Q: What surface does this nanobody cover on its target, a glyoxalase/fosfomycin resistance/dioxygenase domain-containing protein from Tulasnella calospora?

A: A patch made largely of loops, edged by short stretches of helix and strand, mixing prolines and a methionine with polar and charged residues. All structures and binding effects here are computed, judged from predicted interfaces rather than measured.

Q: Here are the sequences, numbered sequentially rather than by an antibody scheme.

Target: MSSSSMVGLDHLGIEVPADSFDKVLKTYLTILGPLGVEERYRVANSDKRTVVGIGLATKPFLWLTESKADAVDPRPAHIAITADTRAQVDEFHKLAMEQGLKCNGTPGLREHYHPNYYGAFVIDQMGNNLEVVKHLPEEAA

Starting nanobody, the first reference: DVQLQESGGGLVQAGGSLRLSCAASGSVSNFFSMGWWRQAPGKEREFVARIYSGGLTSLADSVKGRFTISIDSAENTLALQMNRLKPEDTAVYYCFAKGFNDYWGQGTQVTVSS

Here is the predicted structure of the unmutated complex.
């Protein structure tokens, strides 16, 4: 009997103003770089609208799309990405502060969620609440 | 009850400058974005400039390099600095704030004479 399901979140898309697309993309790749996130796919539409998929080699799970300047703004999203280690959470936040992003939660435990919840939060240039979180306990020393 | 009130419009000669302001009855930090649209006679309302809550700004191609959008936290206002004005910039300028609801000001007239 198969125990695995193919159902799950496959990817998430966000829109980025065209005149700032390269700047925002560079910021995302920089601050998510400690997690191994890289540009994996790039498609250029006619009219020069770019779509870039970023993520791990096996899964480009976050997609940035150029938006038209007059497009209706979506609500800011809350996006959380799992980390393998607490050090990755720390480095994400450090790089985000160096990029000039607004802190929305310094790296640390949030025990009101659960005992080992270790996360950090930043606000990106468009107002999205980006989070990186480690759920499992740190490995025994 | 959120209200937006524009000011700073008027008549100016081509090449001149104007600074528009938009006062909000609530904190400007509570919106996802704020911006300016404009409507010239016989034309559709068009995007001019936007500032996101994260600080990113975006401007229409026709005004890049001439207009600057900013938030003055101390005055709790959105501003549009308009330099090197052209007759084509003549329009009613509307302040817009995007939150859980959308809010528009009543507009302020900008007229650029040649």
């Amino acid at each position: 009997m198969s125990s695995s399901s193919m159902v799950g979140l496959d990817h998430l898309g966000i829109e980025v103003p065209a005149d700032s697309f390269d700047k925002v993309l560079k910021t995302y790749l920089t601050i998510l770089g400690p997690l191994g996130v890289e540009e994996r796919y790039r498609v250029a539409n006619s009219d020069k609208r770019t779509v870039v998929g970023i993520g791990l080699a096996t899964k480009p799970f976050l997609w940035l799309t150029e938006s038209k300047a007059d497009a209706v703004d979506p609500r800011p999203a809350h996006i959380a990405i799992t980390a393998d280690t607490r050090a990755q959470v720390d480095e994400f936040h450090k790089l985000a502060m160096e990029q000039g992003l607004k802190c929305n939660g310094t790296p640390g435990l949030r025990e009101h969620y659960h005992p080992n919840y270790y996360g950090a939060f930043v606000i990106d240039q468009m107002g999205n609440n980006l989070e990186v979180v480690k759920h499992l306990p740190e490995e025994a020393a | 009850d959120v209200q937006l009130q524009e000011s700073g419009g008027g008549l100016v000669q081509a090449g001149g400058s104007l600074r528009l302001s938009c006062a909000a009855s609530g904190s400007v930090s509570n919106f996802f974005s704020m911006g300016w649209w404009r409507q010239a006679p016989g034309k559709e309302r068009e995007f001019v400039a936007r500032i996101y809550s994260g600080g990113l700004t975006s401007l229409a191609d026709s005004v890049k390099g001439r207009f600057t959008i900013s938030i003055d936290s101390a005055e709790n206002t959105l501003a549009l600095q308009m330099n090197r004005l052209k007759p084509e910039d003549t329009a009613v300028y509307y302040c817009f704030a995007k939150g859980f609801n959308d809010y528009w000001g009543q507009g302020t007239q900008v007229t650029v004479s040649s």

What does the nanobody mutation F32L do in CDR1?

A: It gives a poorer predicted binder. F32 rests against target R75 and P76, while the leucine variant has no reliable placement. That loop may need a broad ring against it.

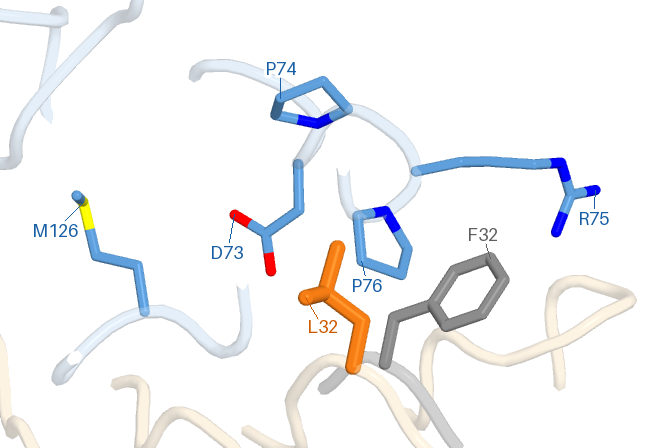
F32L near target R75 and P76, with the old side chain gray, the new one orange and target residues blue. Each close-up shows one of several predicted models, with close polar atoms joined by dashes; the description keeps to bonds found in a majority of the models.

Q: And L59Q, in CDR2?

A: This is a better predicted binder and becomes the reference. L59 only grazes target D19, whereas Q59 makes a backbone hydrogen bond to it. A polar residue may sit more comfortably beside that aspartate.

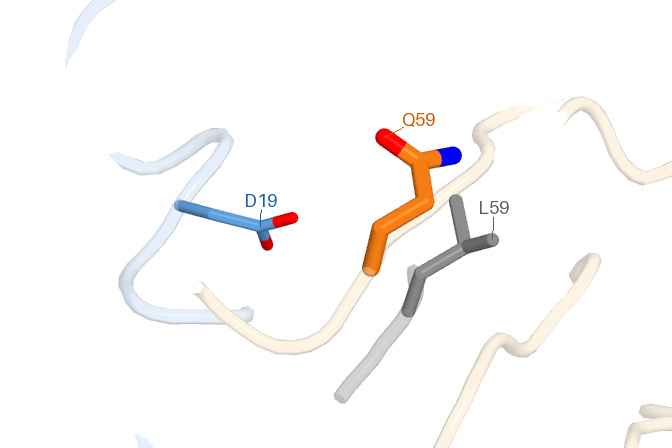
L59Q beside target D19.

Q: What about Y52F/L56T/K98S, across CDR2 and CDR3?

A: The combination is a far poorer predicted binder, with no dependable pose. In the reference, Y52 contacts target P17, D73 and M126; L56 nestles among P17, S20, K23, V24 and Q125; and K98 meets D73. Their separate effects are unresolved.

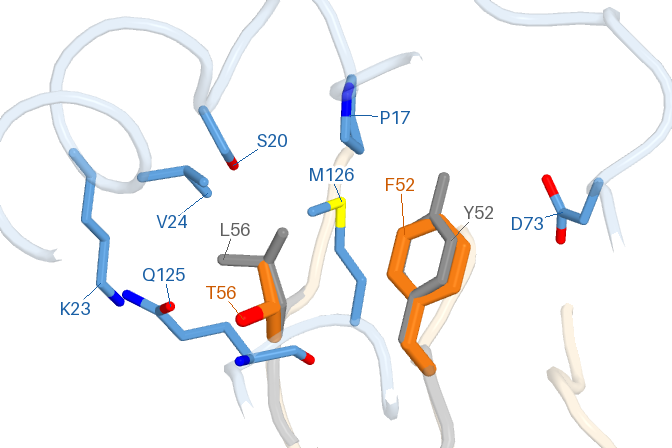
L56T and Y52F laid onto the reference pose, near target P17, V24 and M126.

Q: Suppose the step is Y52F/F100W?

A: That makes a better predicted binder, and both mutations carry forward. Without the hydroxyl, F52 keeps target P17 and M126 but exchanges D73 for V72 and P74. W100 lies against R75, as F100 did.

Nanobody S33 loses its hydrogen bond to target D73, and R50 its salt bridge there. Instead, F32 and S33 reach P74, and R50 bonds to the V72 backbone. More nonpolar contact may explain the gain, though neither mutation is tested alone.

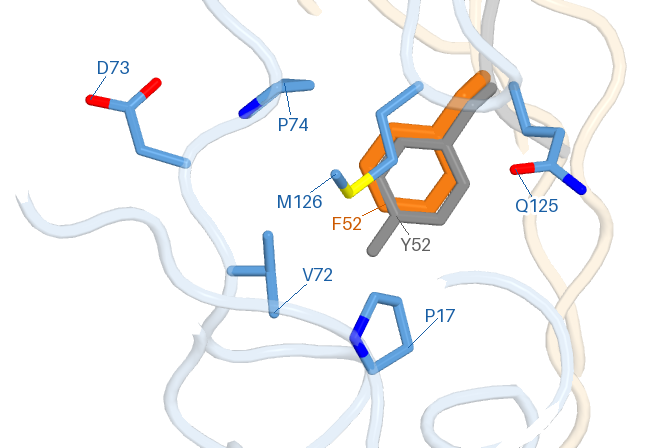
Y52F among target P17, V72, P74 and M126.

Q: How does G55A fare in CDR2?

A: It is a poorer predicted binder. G55 forms a backbone-to-backbone hydrogen bond with target Q125, which A55 merely brushes. Glycine probably permits a loop shape that alanine strains.

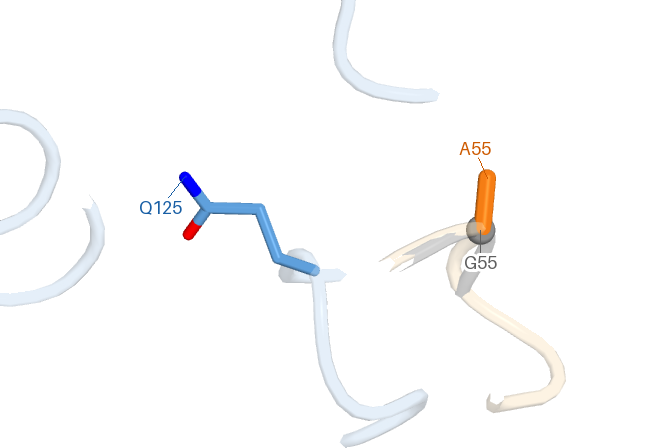
G55A beside target Q125.

Q: And R50I/G55Q/L56S, all in CDR2?

A: A much poorer predicted binder results, without a credible pose. In the reference, R50 hydrogen-bonds to the backbone of target A69 and V72, while G55 and L56 pair with the Q125 backbone. Isoleucine cannot replace arginine's bonds, and serine lacks leucine's nonpolar bulk, but any of the mutations could be responsible.

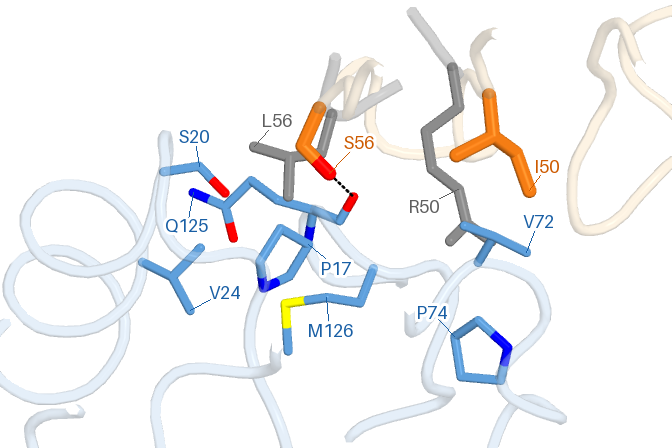
L56S and R50I near target P17, V24, V72 and Q125.

Q: What comes of L56F/G99L?

A: This pair is a far poorer predicted binder and cannot be placed with confidence. L56 fits against target P17, S20, V24 and Q125, where a rigid ring may be too large. G99 in CDR3 has no consistent target contact, but leucine could reshape its loop.

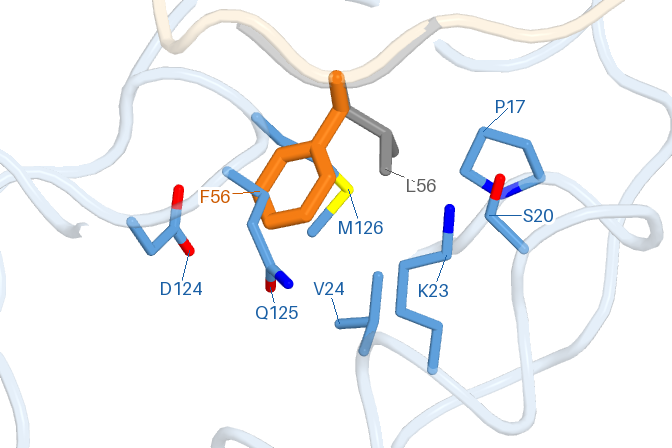
L56F laid onto the reference pose, near target P17, S20, V24 and Q125.

Q: Does T57S matter in CDR2?

A: It is about as good a predicted binder as the reference, which keeps T57. Both residues make a backbone hydrogen bond to target S20, so threonine's methyl seems dispensable.

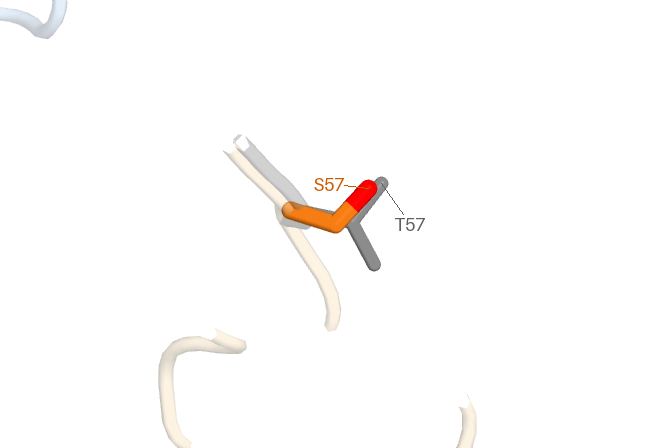
T57S, with no target residue close enough to draw.

Q: What about L56R?

A: Arginine makes a much poorer predicted binder, with no trustworthy pose. Replacing leucine alone suffices, suggesting that the site beside target P17 and V24 suits a compact nonpolar group over a long charged one.

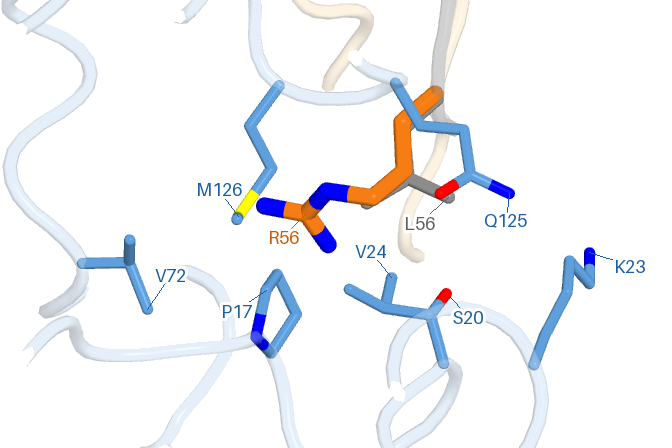
L56R laid onto the reference pose, near target P17, K23 and V24.

Q: And S58N, in CDR2?

A: The variant is a poorer predicted binder. S58 hydrogen-bonds to target D19, whereas N58 leans on P17 and A69. Nanobody T57 also loses its bond to target S20, and framework F47 its contact with A69. The larger amide seems to unsettle its neighbours.

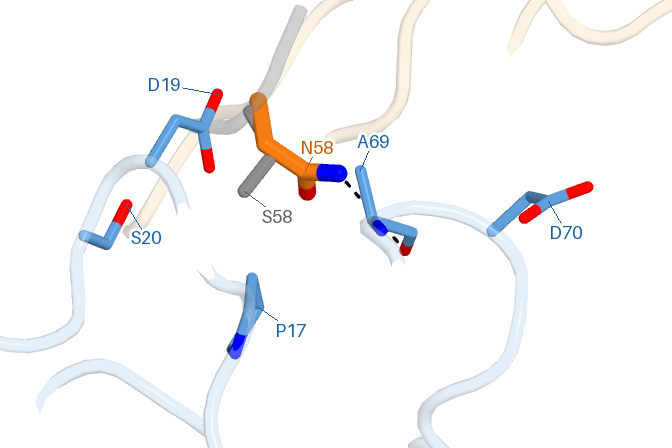
S58N near target P17, D19 and A69.

Q: How does S53G/K98G turn out?

A: It is a far poorer predicted binder. CDR2 position 53 skims target M126 and G127 either way, but G98 loses lysine's contact with P74. Nanobody G54 gains a backbone bond to target Q125, while T57 loses its bond to S20. Removing the lysine may be costly, though that is not isolated.

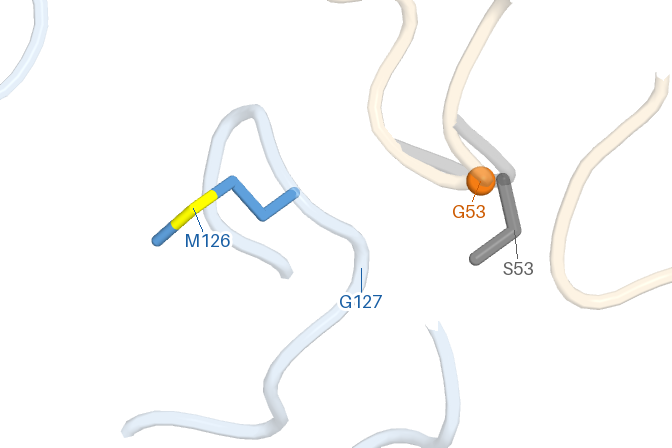
S53G near target M126 and G127.

Q: What happens with G54E/G99D?

A: Together they give a much poorer predicted binder, whose position is uncertain. G54 in CDR2 lightly contacts target residues I123 to G127, so glutamate might crowd that stretch or repel D124. G99 has no lasting contact, leaving the aspartate's role unclear.

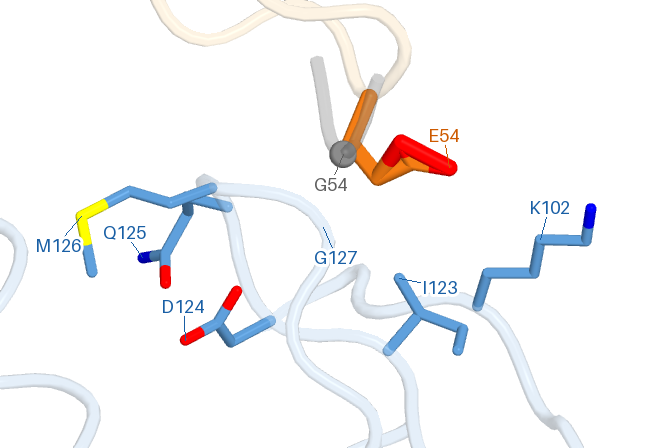
G54E beside target residues I123 to G127.

Q: And S53I/T57P?

A: This is a far poorer predicted binder. The contacts explain little: I53 still grazes target G127, though no longer M126, P57 keeps the backbone bond to S20, and nanobody S58 gains contact with P17. Strain within CDR2 is one possibility.

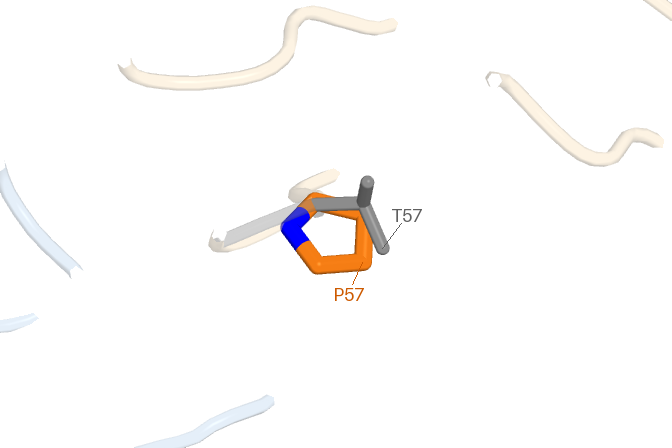
T57P, with no target residue near enough to show.

Q: What does R50I/L56I do?

A: It yields a much poorer predicted binder. I50 only brushes target A69, losing arginine's backbone bonds and its P74 contact. I56 trades V24 for M126, and both it and G55 lose their backbone bonds to Q125. Nanobody K64 gains a salt bridge to target D19, but K98 approaches the similarly charged R75. The lost hydrogen bonds plausibly matter most.

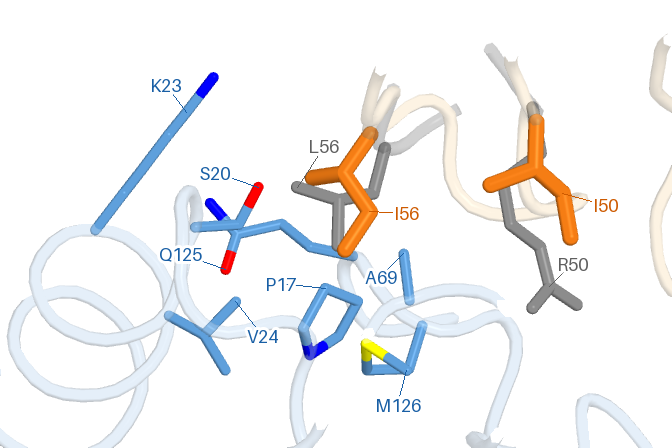
L56I and R50I near target P17, A69, Q125 and M126.

Q: How about F32W/S53G/G99E, one mutation in each CDR?

A: This is a better predicted binder and the new reference. W32 covers target P74, R75 and P76 as F32 did, G53 still skims M126 and G127, and E99 finds no regular partner. The broader ring might fit more fully, but these unchanged contacts don't account for the gain or single out a mutation.

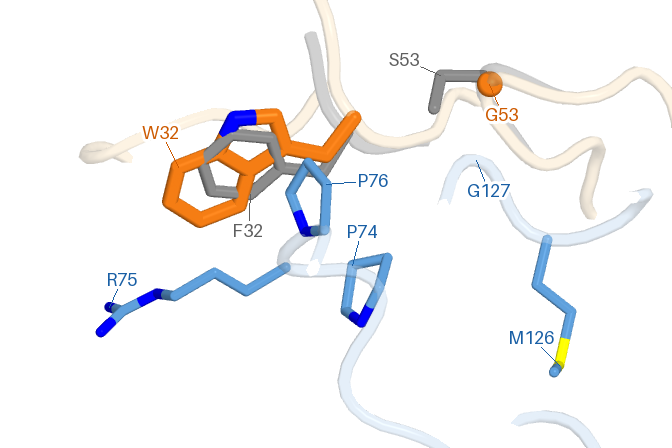
F32W and S53G near target P74, R75, P76, M126 and G127.

Q: And W32R?

A: That step gives a far poorer predicted binder, lacking a reliable pose. Arginine removes the ring from target P74 and P76 and could repel R75. As with leucine, the result suggests an aromatic preference.

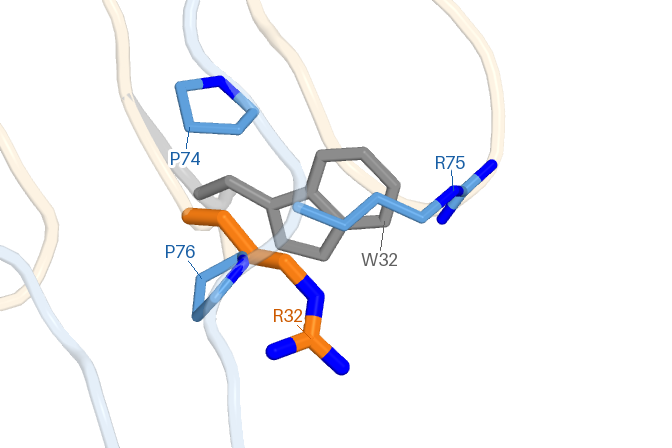
W32R near target P74, R75 and P76.

Q: What about S33L/G54I?

A: It is a much poorer predicted binder, and no convincing placement emerges. S33 in CDR1 sits against target P74, and G54 beside I123 to G127. Either bulky replacement could crowd the interface.

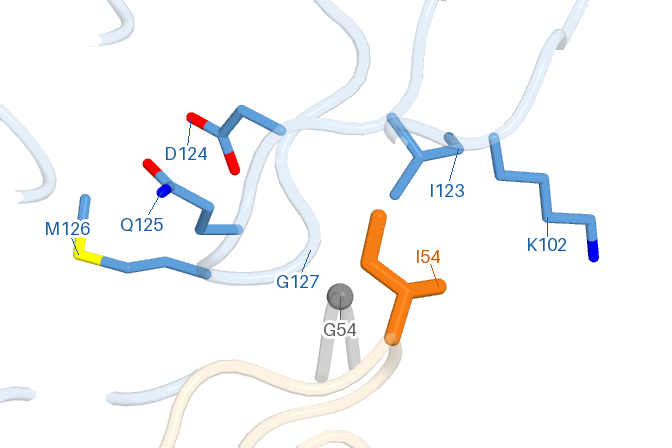
G54I laid onto the reference pose, beside target residues I123 to G127.

Q: Which design is best overall?

A: The one carrying F32W/Y52F/S53G/L59Q/G99E/F100W. It is a far better predicted binder than the start, with a confidently modelled interface.

Its sequence: DVQLQESGGGLVQAGGSLRLSCAASGSVSNFWSMGWWRQAPGKEREFVARIFGGGLTSQADSVKGRFTISIDSAENTLALQMNRLKPEDTAVYYCFAKEWNDYWGQGTQVTVSS

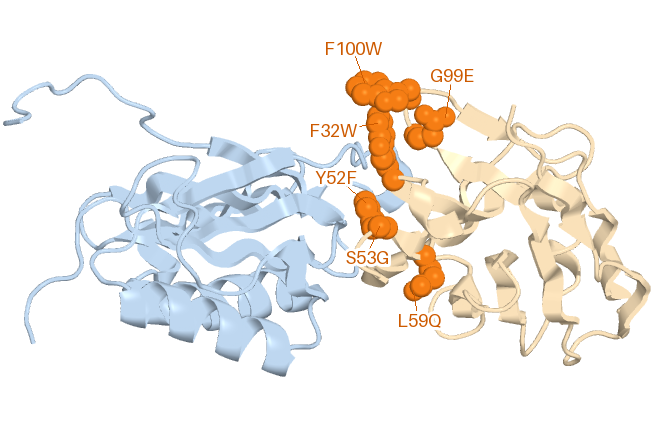
The final complex, with the target pale blue, the nanobody pale orange and side chains that differ from the start as orange spheres.

Q: What does this target want from a binder?

A: The predictions favor aromatic rings against its proline-bearing loops: nanobody W32 over target P74 to P76, F52 among P17, V72, P74 and M126, and W100 against R75. Framework F47 rests on A69 and D70.

CDR2 carries the hydrogen bonds. The favored arrangement has R50 reaching the backbone of target A69 and V72, G55 and L56 pairing with Q125, threonine or serine at 57 bonding to S20, and S58 and Q59 holding D19. Leucine at 56 also supplies a nonpolar fit against P17 and V24.

The clearest things to avoid are leucine or arginine at 32, alanine at 55, arginine at 56 and asparagine at 58. Keeping R50, K98 and small residues at 33 and 54 also looks prudent, although that rests only on combined mutations.